Engineer: The target is an antibiotic biosynthesis monooxygenase from Ciceribacter, or possibly one domain of it: MIVEYIRYQLKQHTPEELVAAYRKAQESLKAAPECHGVELSHCVEDPSSLTLRILWTSTEDHLRGFRKGAHFPPFLAAIRPFVSEIAEMQHYAVTDVDWQR

The starting design is a 68-residue minibinder: MSLFERFREAKTKKEIKDFAIYLAENVTEEEIKEFTAEEFKEMLDKASSSDGFIYIAAVYQKSLELKQ

Folding the sequences together gives this model.
């Protein structure tokens, strides 16, 4: 499993607009078997910052599967107005430091 | 130098990402219409392993809407 974190720093759009866009876009993620989860969170310290957390089966399944699959065009269409406001976007491999109460 | 030729000069993953962001933020509808499908394909292929891919894909999707 790989985690993708996408941080938006909004300038032209409101947080509510981004949440509404991802409410629609998550349907494309749910339809893709390589996606195992999505979470969009407000930054408590900065109202204009939101972070999206996406679980992928692998980086290859994301980049060569989802991005080339039938669910990517509708996913992209939903979030396209916000793409220029992405501040950070990378894939992360979870270490053995992984505890949850 | 054309926008496409400037993109082709990007060599590293960082350079590809930086130019893709520049393109997505600054390209006009007239400039978008000037890109050929072949040029978009080359840009998407070059960016396929880069953070720049989503920015190029956004411009490409807009180009398809403009052409009807």
């Amino acid at each position: 499993m790989i985690v993708e974190y996408i941080r938006y720093q909004l300038k032209q759009h409101t947080p509510e607009e981004l949440v509404a866009a991802y409410r629609k876009a998550q349907e494309s993620l749910k339809a893709a078997p390589e996606c195992h989860g999505v979470e969009l969170s407000h930054c408590v310290e900065d109202p204009s910052s939101l972070t999206l957390r996406i679980l992928w089966t692998s980086t290859e399944d994301h980049l060569r599967g989802f991005r080339k699959g039938a669910h990517f065009p509708p996913f992209l269409a939903a979030i396209r107005p916000f793409v220029s406001e992405i501040a950070e976007m990378q894939h992360y491999a979870v270490t053995d430091v992984d505890w949850q109460r | 130098m054309s926008l496409f030729e400037r993109f082709r000069e990007a060599k590293t993953k960082k350079e590809i990402k930086d130019f893709a962001i520049y393109l997505a933020e600054n390209v006009t509808e007239e400039e978008i219409k000037e890109f050929t499908a072949e040029e978009f394909k080359e840009m998407l292929d070059k960016a396929s392993s880069s953070d720049g891919f989503i920015y190029i894909a956004a411009v490409y999707q807009k180009s398809l809407e403009l052409k009807q």

Where do they meet?

Analyst: The binder's fifth helix lies against a site made of target helices, a loop and a strand. Binder Phe53, Ile54, Tyr55 and Ala57 cover a largely nonpolar patch that includes target Phe72, Leu76, Val83 and Met89. Farther along, binder Ala58, Gln61 and Glu65 gather around target Arg80. All structures and effects on binding here are computed rather than measured.

Engineer: Binder Lys62 only grazes target Arg80. What does K62I do?

Analyst: It gives a predicted gain and becomes the current lead. Ile62 rests against that arginine, probably replacing charge repulsion with nonpolar contact along its side chain.

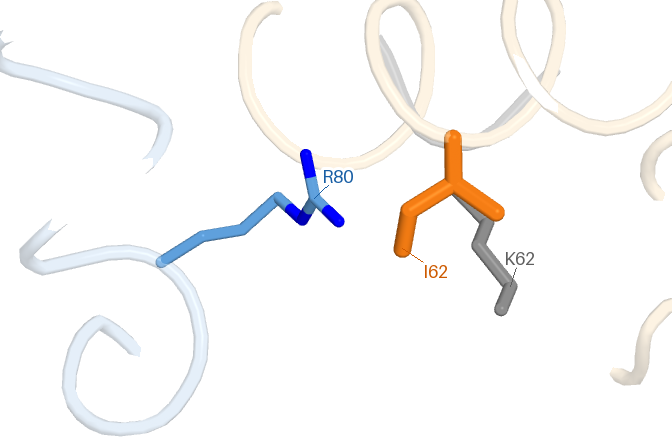
K62I beside target Arg80, with the old side chain gray, the new one orange and target residues blue. Throughout, dashed lines are the polar contacts of just the one model drawn; the text follows the consensus of the predictions, so the two can differ.

Engineer: Binder Asp51 makes marginal contact with target Met89. What about D51L?

Analyst: Predicted affinity rises sharply, and Leu51 joins Ile62 in the current lead. The leucine meets target Ile86 and Met89, while binder Tyr55 gains contact with target Ser84. This greasy surface likely suits a hydrocarbon better than a carboxylate, which is costly to remove from water.

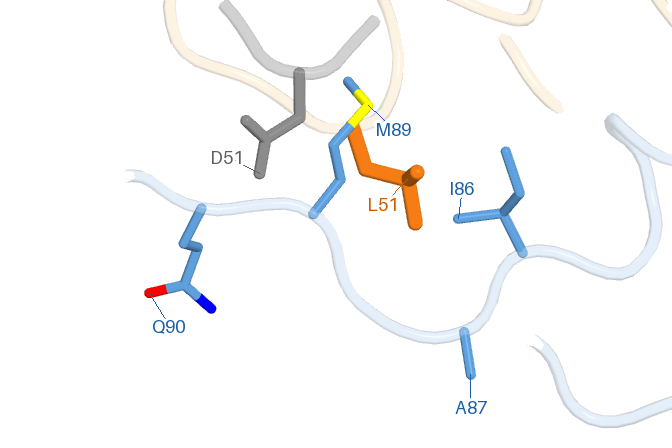
D51L with target Ile86, Ala87, Met89 and Gln90.

Engineer: And I21K, in the binder's second helix, where Ile21 has no consistent target contact?

Analyst: Predicted binding is essentially unchanged, so Ile21 stays. The new lysine lies near target Lys11, but the like charges apparently matter little here.

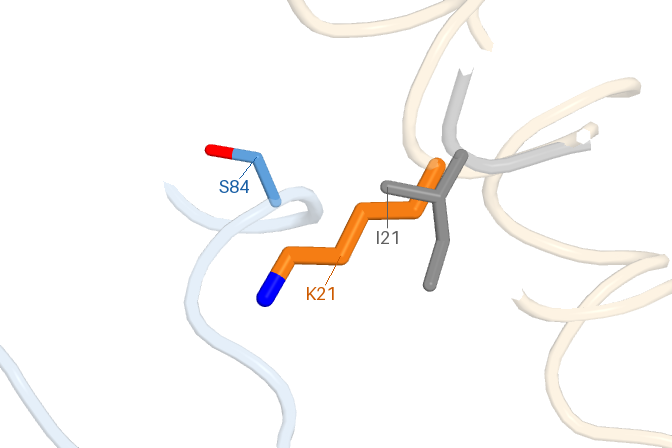
I21K shown with target Ser84.

Engineer: Ser50, in a binder loop, just brushes target Met89. How does S50P fare?

Analyst: This variant is predicted to bind worse. Pro50 sits against target Met89, but binder Leu51 loses that contact, and binder Ser48 loses its backbone hydrogen bond to target Arg67. Proline's constrained backbone may pull its neighbors out of position.

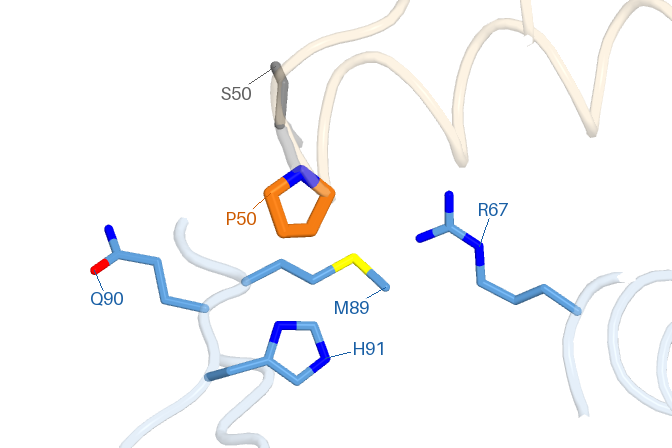
S50P with target Arg67, Met89, Gln90 and His91.

Engineer: Binder Glu65 forms a salt bridge with target Arg80. What happens with E65D?

Analyst: Predicted affinity falls. Asp65 still forms the bridge, so the contacts alone don't explain the loss. Its shorter side chain may reach the arginine with poorer geometry.

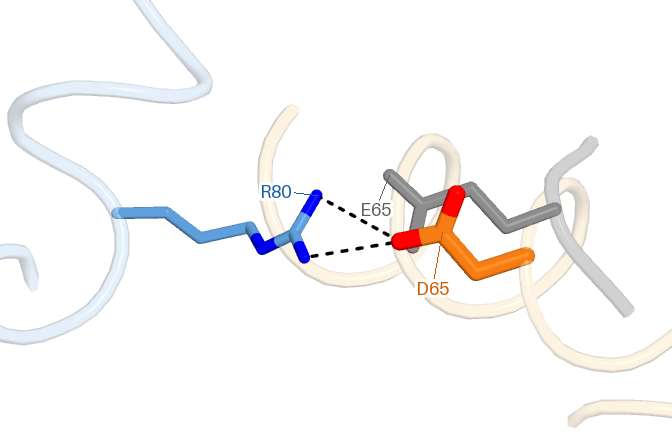
E65D beside target Arg80.

Engineer: Binder Ile62 lies against that same arginine. What about I62W?

Analyst: That is a large predicted loss. Trp62 keeps the contact, leaving the cause unclear, though its bulky rings may be hard to fit among the other binder residues around the arginine.

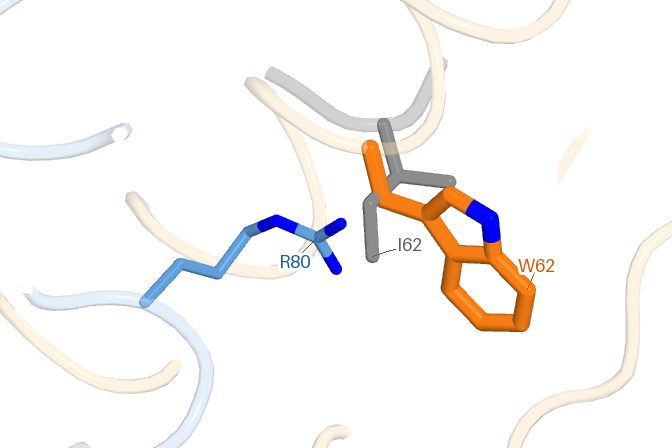
I62W beside target Arg80.

Engineer: Binder Gln61 hydrogen-bonds to target Arg80 and the backbone of target Pro73 and Ala77, and touches target Leu76 and Ala77. What does Q61H do?

Analyst: It is predicted to weaken binding greatly. His61 touches target Leu76, Ala77 and Arg80 and keeps the arginine hydrogen bond, but the backbone bonds disappear. Binder Leu51 and Ile54 also lose target Met89 and Leu76, respectively. Binder Asp45 gains a salt bridge to target Lys68, and binder Ala57 reaches target Leu76, without making up the difference. The rigid ring probably cannot reproduce the amide's hydrogen-bonding pattern.

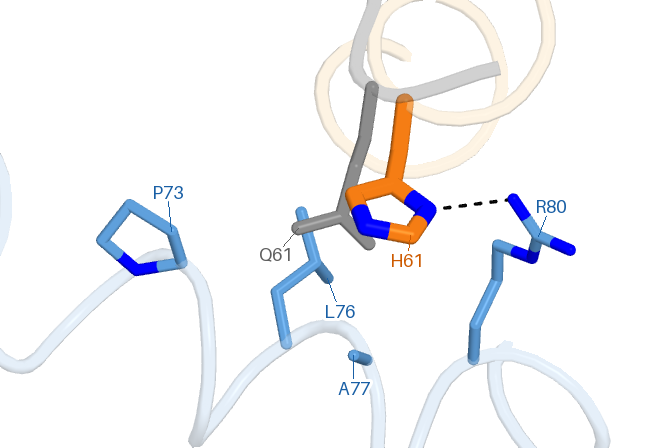
Q61H with target Pro73, Leu76, Ala77 and Arg80.

Engineer: In the current lead, binder Ile54 nestles among target Phe72, Leu76, Val83, Ile86 and Met89. How does I54F compare?

Analyst: It is predicted to bind worse. Phe54 loses target Leu76 and Ile86, and binder Tyr55 loses target Val83, although binder Asp45 pairs with target Lys68. A flat ring seems to fit this spot less well than branched isoleucine.

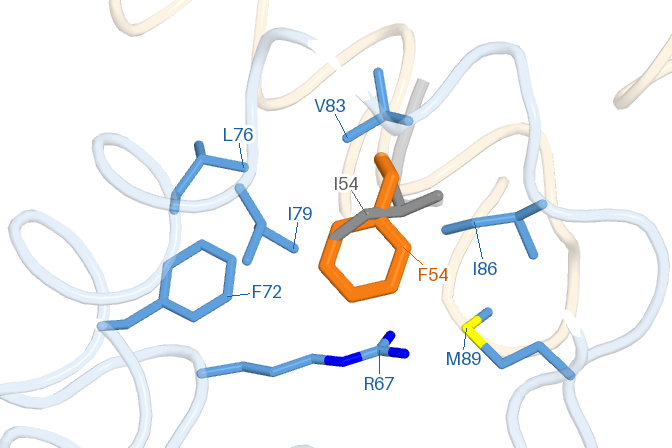
I54F amid target Phe72, Leu76, Val83, Ile86, Met89 and nearby residues.

Engineer: Binder Ala57 sits against target Phe72. What about A57D?

Analyst: Predicted affinity falls steeply, and no reliable bound arrangement emerges. A plausible cause is forcing a larger, charged group against an aromatic surface where a methyl fits.

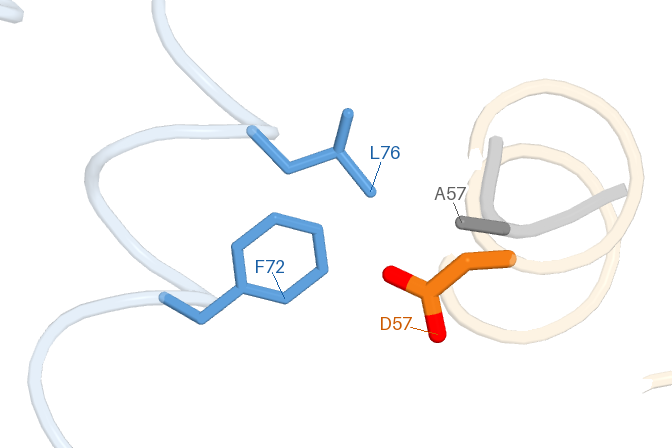
A57D with target Phe72 and Leu76.

Engineer: Binder Tyr55 contacts target Val83 and Ser84. What does Y55F bring?

Analyst: It is predicted to strengthen binding, so the current lead now carries D51L+Y55F+K62I. Phe55 keeps the same partners, while binder Leu51 loses target Met89. Those contacts don't account for the gain, but shedding the hydroxyl may make the ring easier to bury.

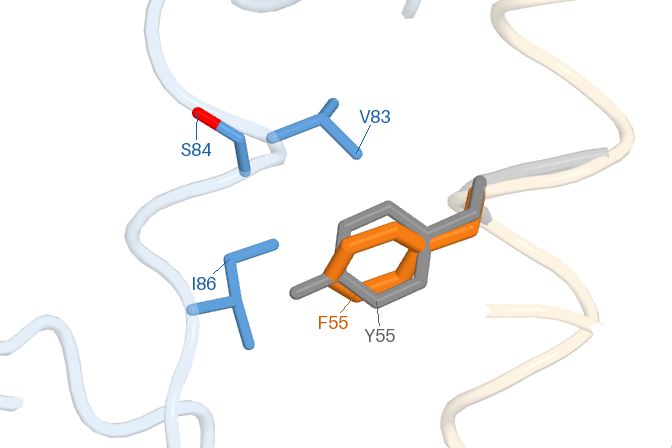
Y55F with target Val83, Ser84 and Ile86.

Engineer: What if E65Y replaces the binder glutamate that pairs with target Arg80?

Analyst: The predicted loss is large, and the binder's placement becomes uncertain. Tyrosine is bulky and neutral, so the missing charge pair is a likely contributor.

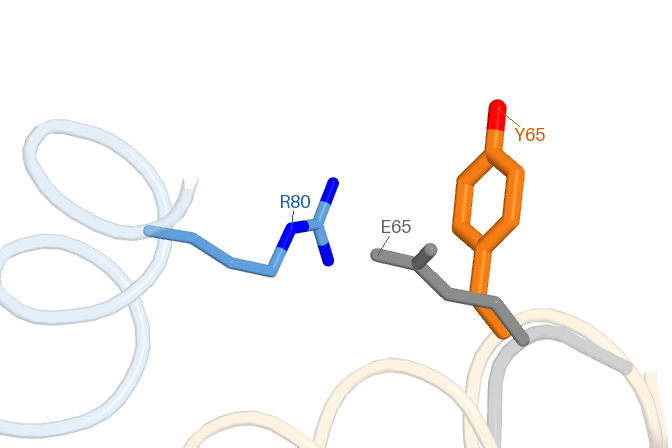
E65Y beside target Arg80.

Engineer: And Q61S, at the binder glutamine that hydrogen-bonds to the target's backbone and Arg80?

Analyst: This variant is predicted to bind far worse. Ser61 touches target Leu76 and bonds to target Arg80, but seems too short to reach the backbone. Binder Ile54 trades target Phe72 and Leu76 for Ile86, while binder Leu51 and Ala57 pick up target Met89 and Leu76, respectively. As with histidine, keeping the arginine bond appears insufficient.

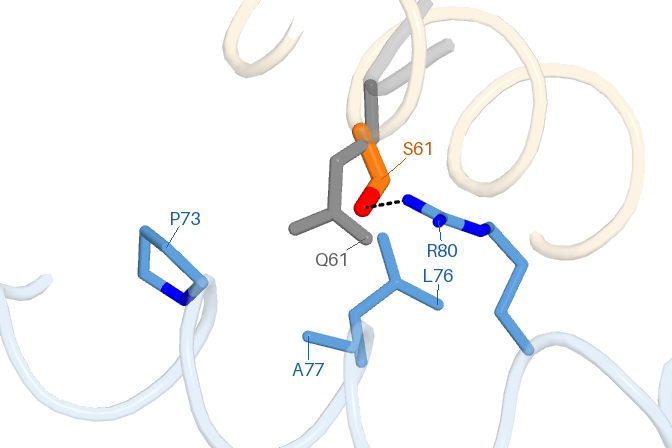
Q61S with target Pro73, Leu76, Ala77 and Arg80.

Engineer: Binder Phe55 covers target Val83 and Ser84. How does F55M fare?

Analyst: Predicted affinity falls. Met55 touches the same residues, so the reason is uncertain. A flexible chain may cover them less effectively than a rigid ring.

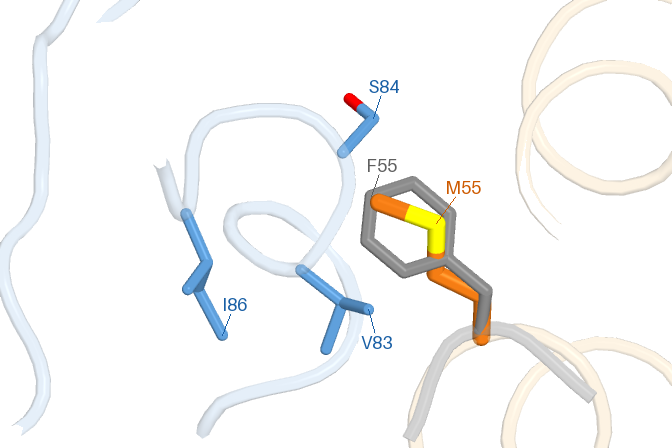
F55M with target Val83, Ser84 and Ile86.

Engineer: Binder Phe53 leans on target Arg67 and Phe72. What does F53Q do?

Analyst: It brings a large predicted loss, with no dependable model of the complex. A polar amide probably cannot replace the broad ring surface offered to those side chains.

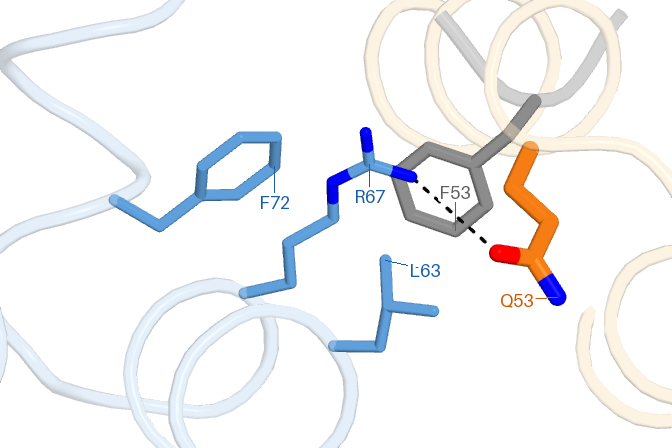
F53Q with target Leu63, Arg67 and Phe72.

Engineer: And F53W, at that same contact with target Arg67 and Phe72?

Analyst: This substitution is also predicted to weaken binding greatly. Trp53 retains both partners, which leaves the size of the loss unexplained, though binder Ala58 loses contact with target Val83. The larger ring may shift how the helix sits.

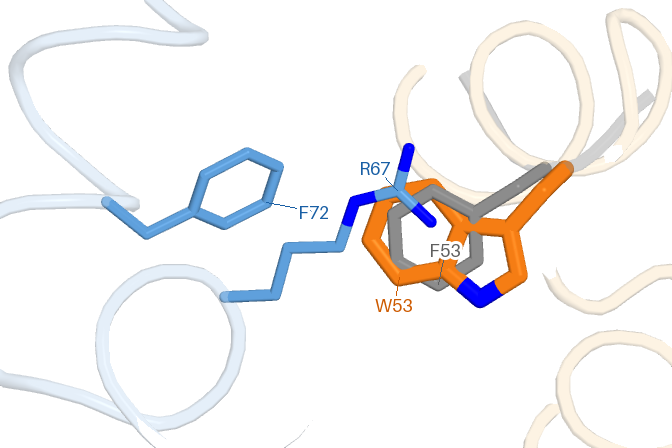
F53W with target Arg67 and Phe72.

Engineer: What about F53P, replacing the same binder ring?

Analyst: Predicted affinity falls sharply, and the binder has no well-defined position on the target. Proline removes the aromatic surface and may also distort the start of the helix.

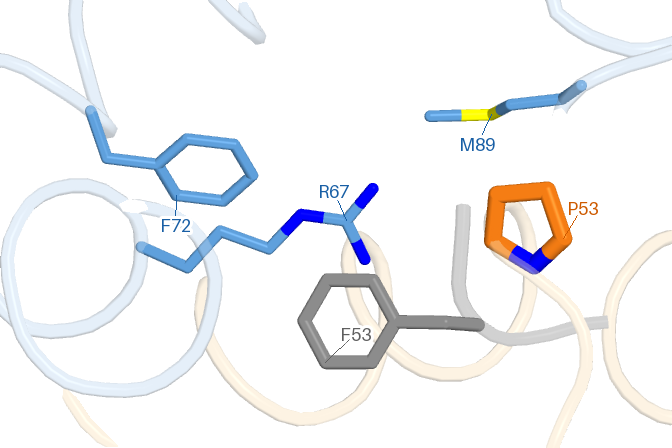
F53P with target Arg67, Phe72 and Met89.

Engineer: Binder Leu51 now rests on target Ile86. What happens with L51F?

Analyst: The variant is predicted to bind much worse. Phe51 spreads across target Ile86, Ala87, Glu88 and Met89, so lost contacts are not the explanation. The ring may touch more of the target while fitting it less comfortably.

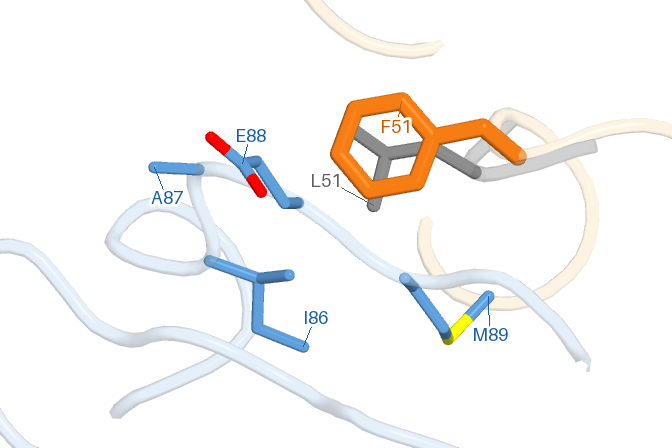
L51F with target Ile86, Ala87, Glu88 and Met89.

Engineer: Back at binder Gln61, with its bonds to target Pro73, Ala77 and Arg80, what does Q61G do?

Analyst: It causes a large predicted loss and leaves the binding geometry unresolved. Glycine has no side chain to make those bonds, and its flexibility may loosen the helix too.

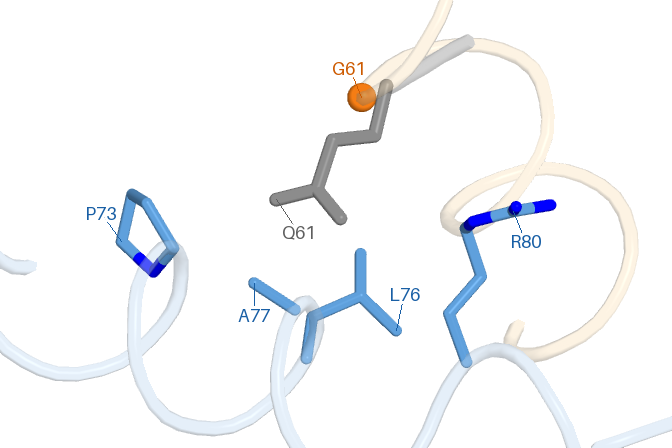
Q61G with target Pro73, Leu76, Ala77 and Arg80.

Engineer: And I62Q, where binder Ile62 lies along target Arg80?

Analyst: Predicted affinity holds about level, so Ile62 stays. Gln62 hardly contacts the arginine, which suggests that the earlier gain from K62I owes more to removing a positive charge than to adding packing.

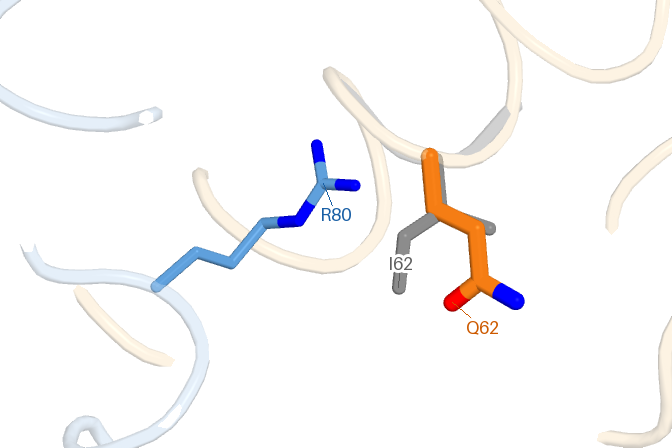
I62Q beside target Arg80.

Engineer: Which design comes out best overall?

Analyst: The one carrying D51L+Y55F+K62I, which has a confidently modelled interface and is predicted to bind far better than the start: MSLFERFREAKTKKEIKDFAIYLAENVTEEEIKEFTAEEFKEMLDKASSSLGFIFIAAVYQISLELKQ

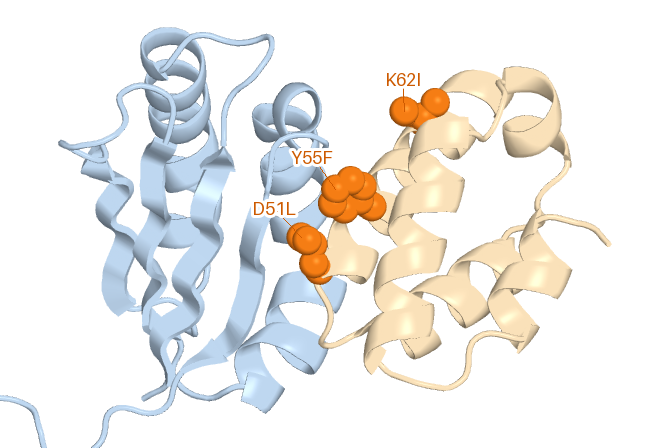
The whole complex, with the target pale blue, the binder pale orange and the side chains of D51L+Y55F+K62I as orange spheres.

Engineer: So what does this target want from a binder?

Analyst: The predictions favor a helix with closely fitted nonpolar side chains. On the binder, that means leucine at 51 against target Ile86, phenylalanine at 53 against target Arg67 and Phe72, and isoleucine at 54 in the central hydrophobic patch. Phenylalanine at 55 suits target Val83 and Ser84, and a small alanine at 57 suits target Phe72.

For the polar contacts, they favor binder Gln61, whose amide reaches the target backbone, and binder Glu65, with the charge and length to pair with target Arg80. Binder position 62 does best with an uncharged residue of moderate size, such as isoleucine or glutamine.

They disfavor aspartate at binder positions 51, 57 and 65, lysine at 62, proline at 50 or 53, and every replacement tried for Phe53 or Gln61. Bulkier aromatics at 51, 53, 54, 62 and 65 all lower predicted affinity, so fit appears to matter more here than size or the number of residues touched.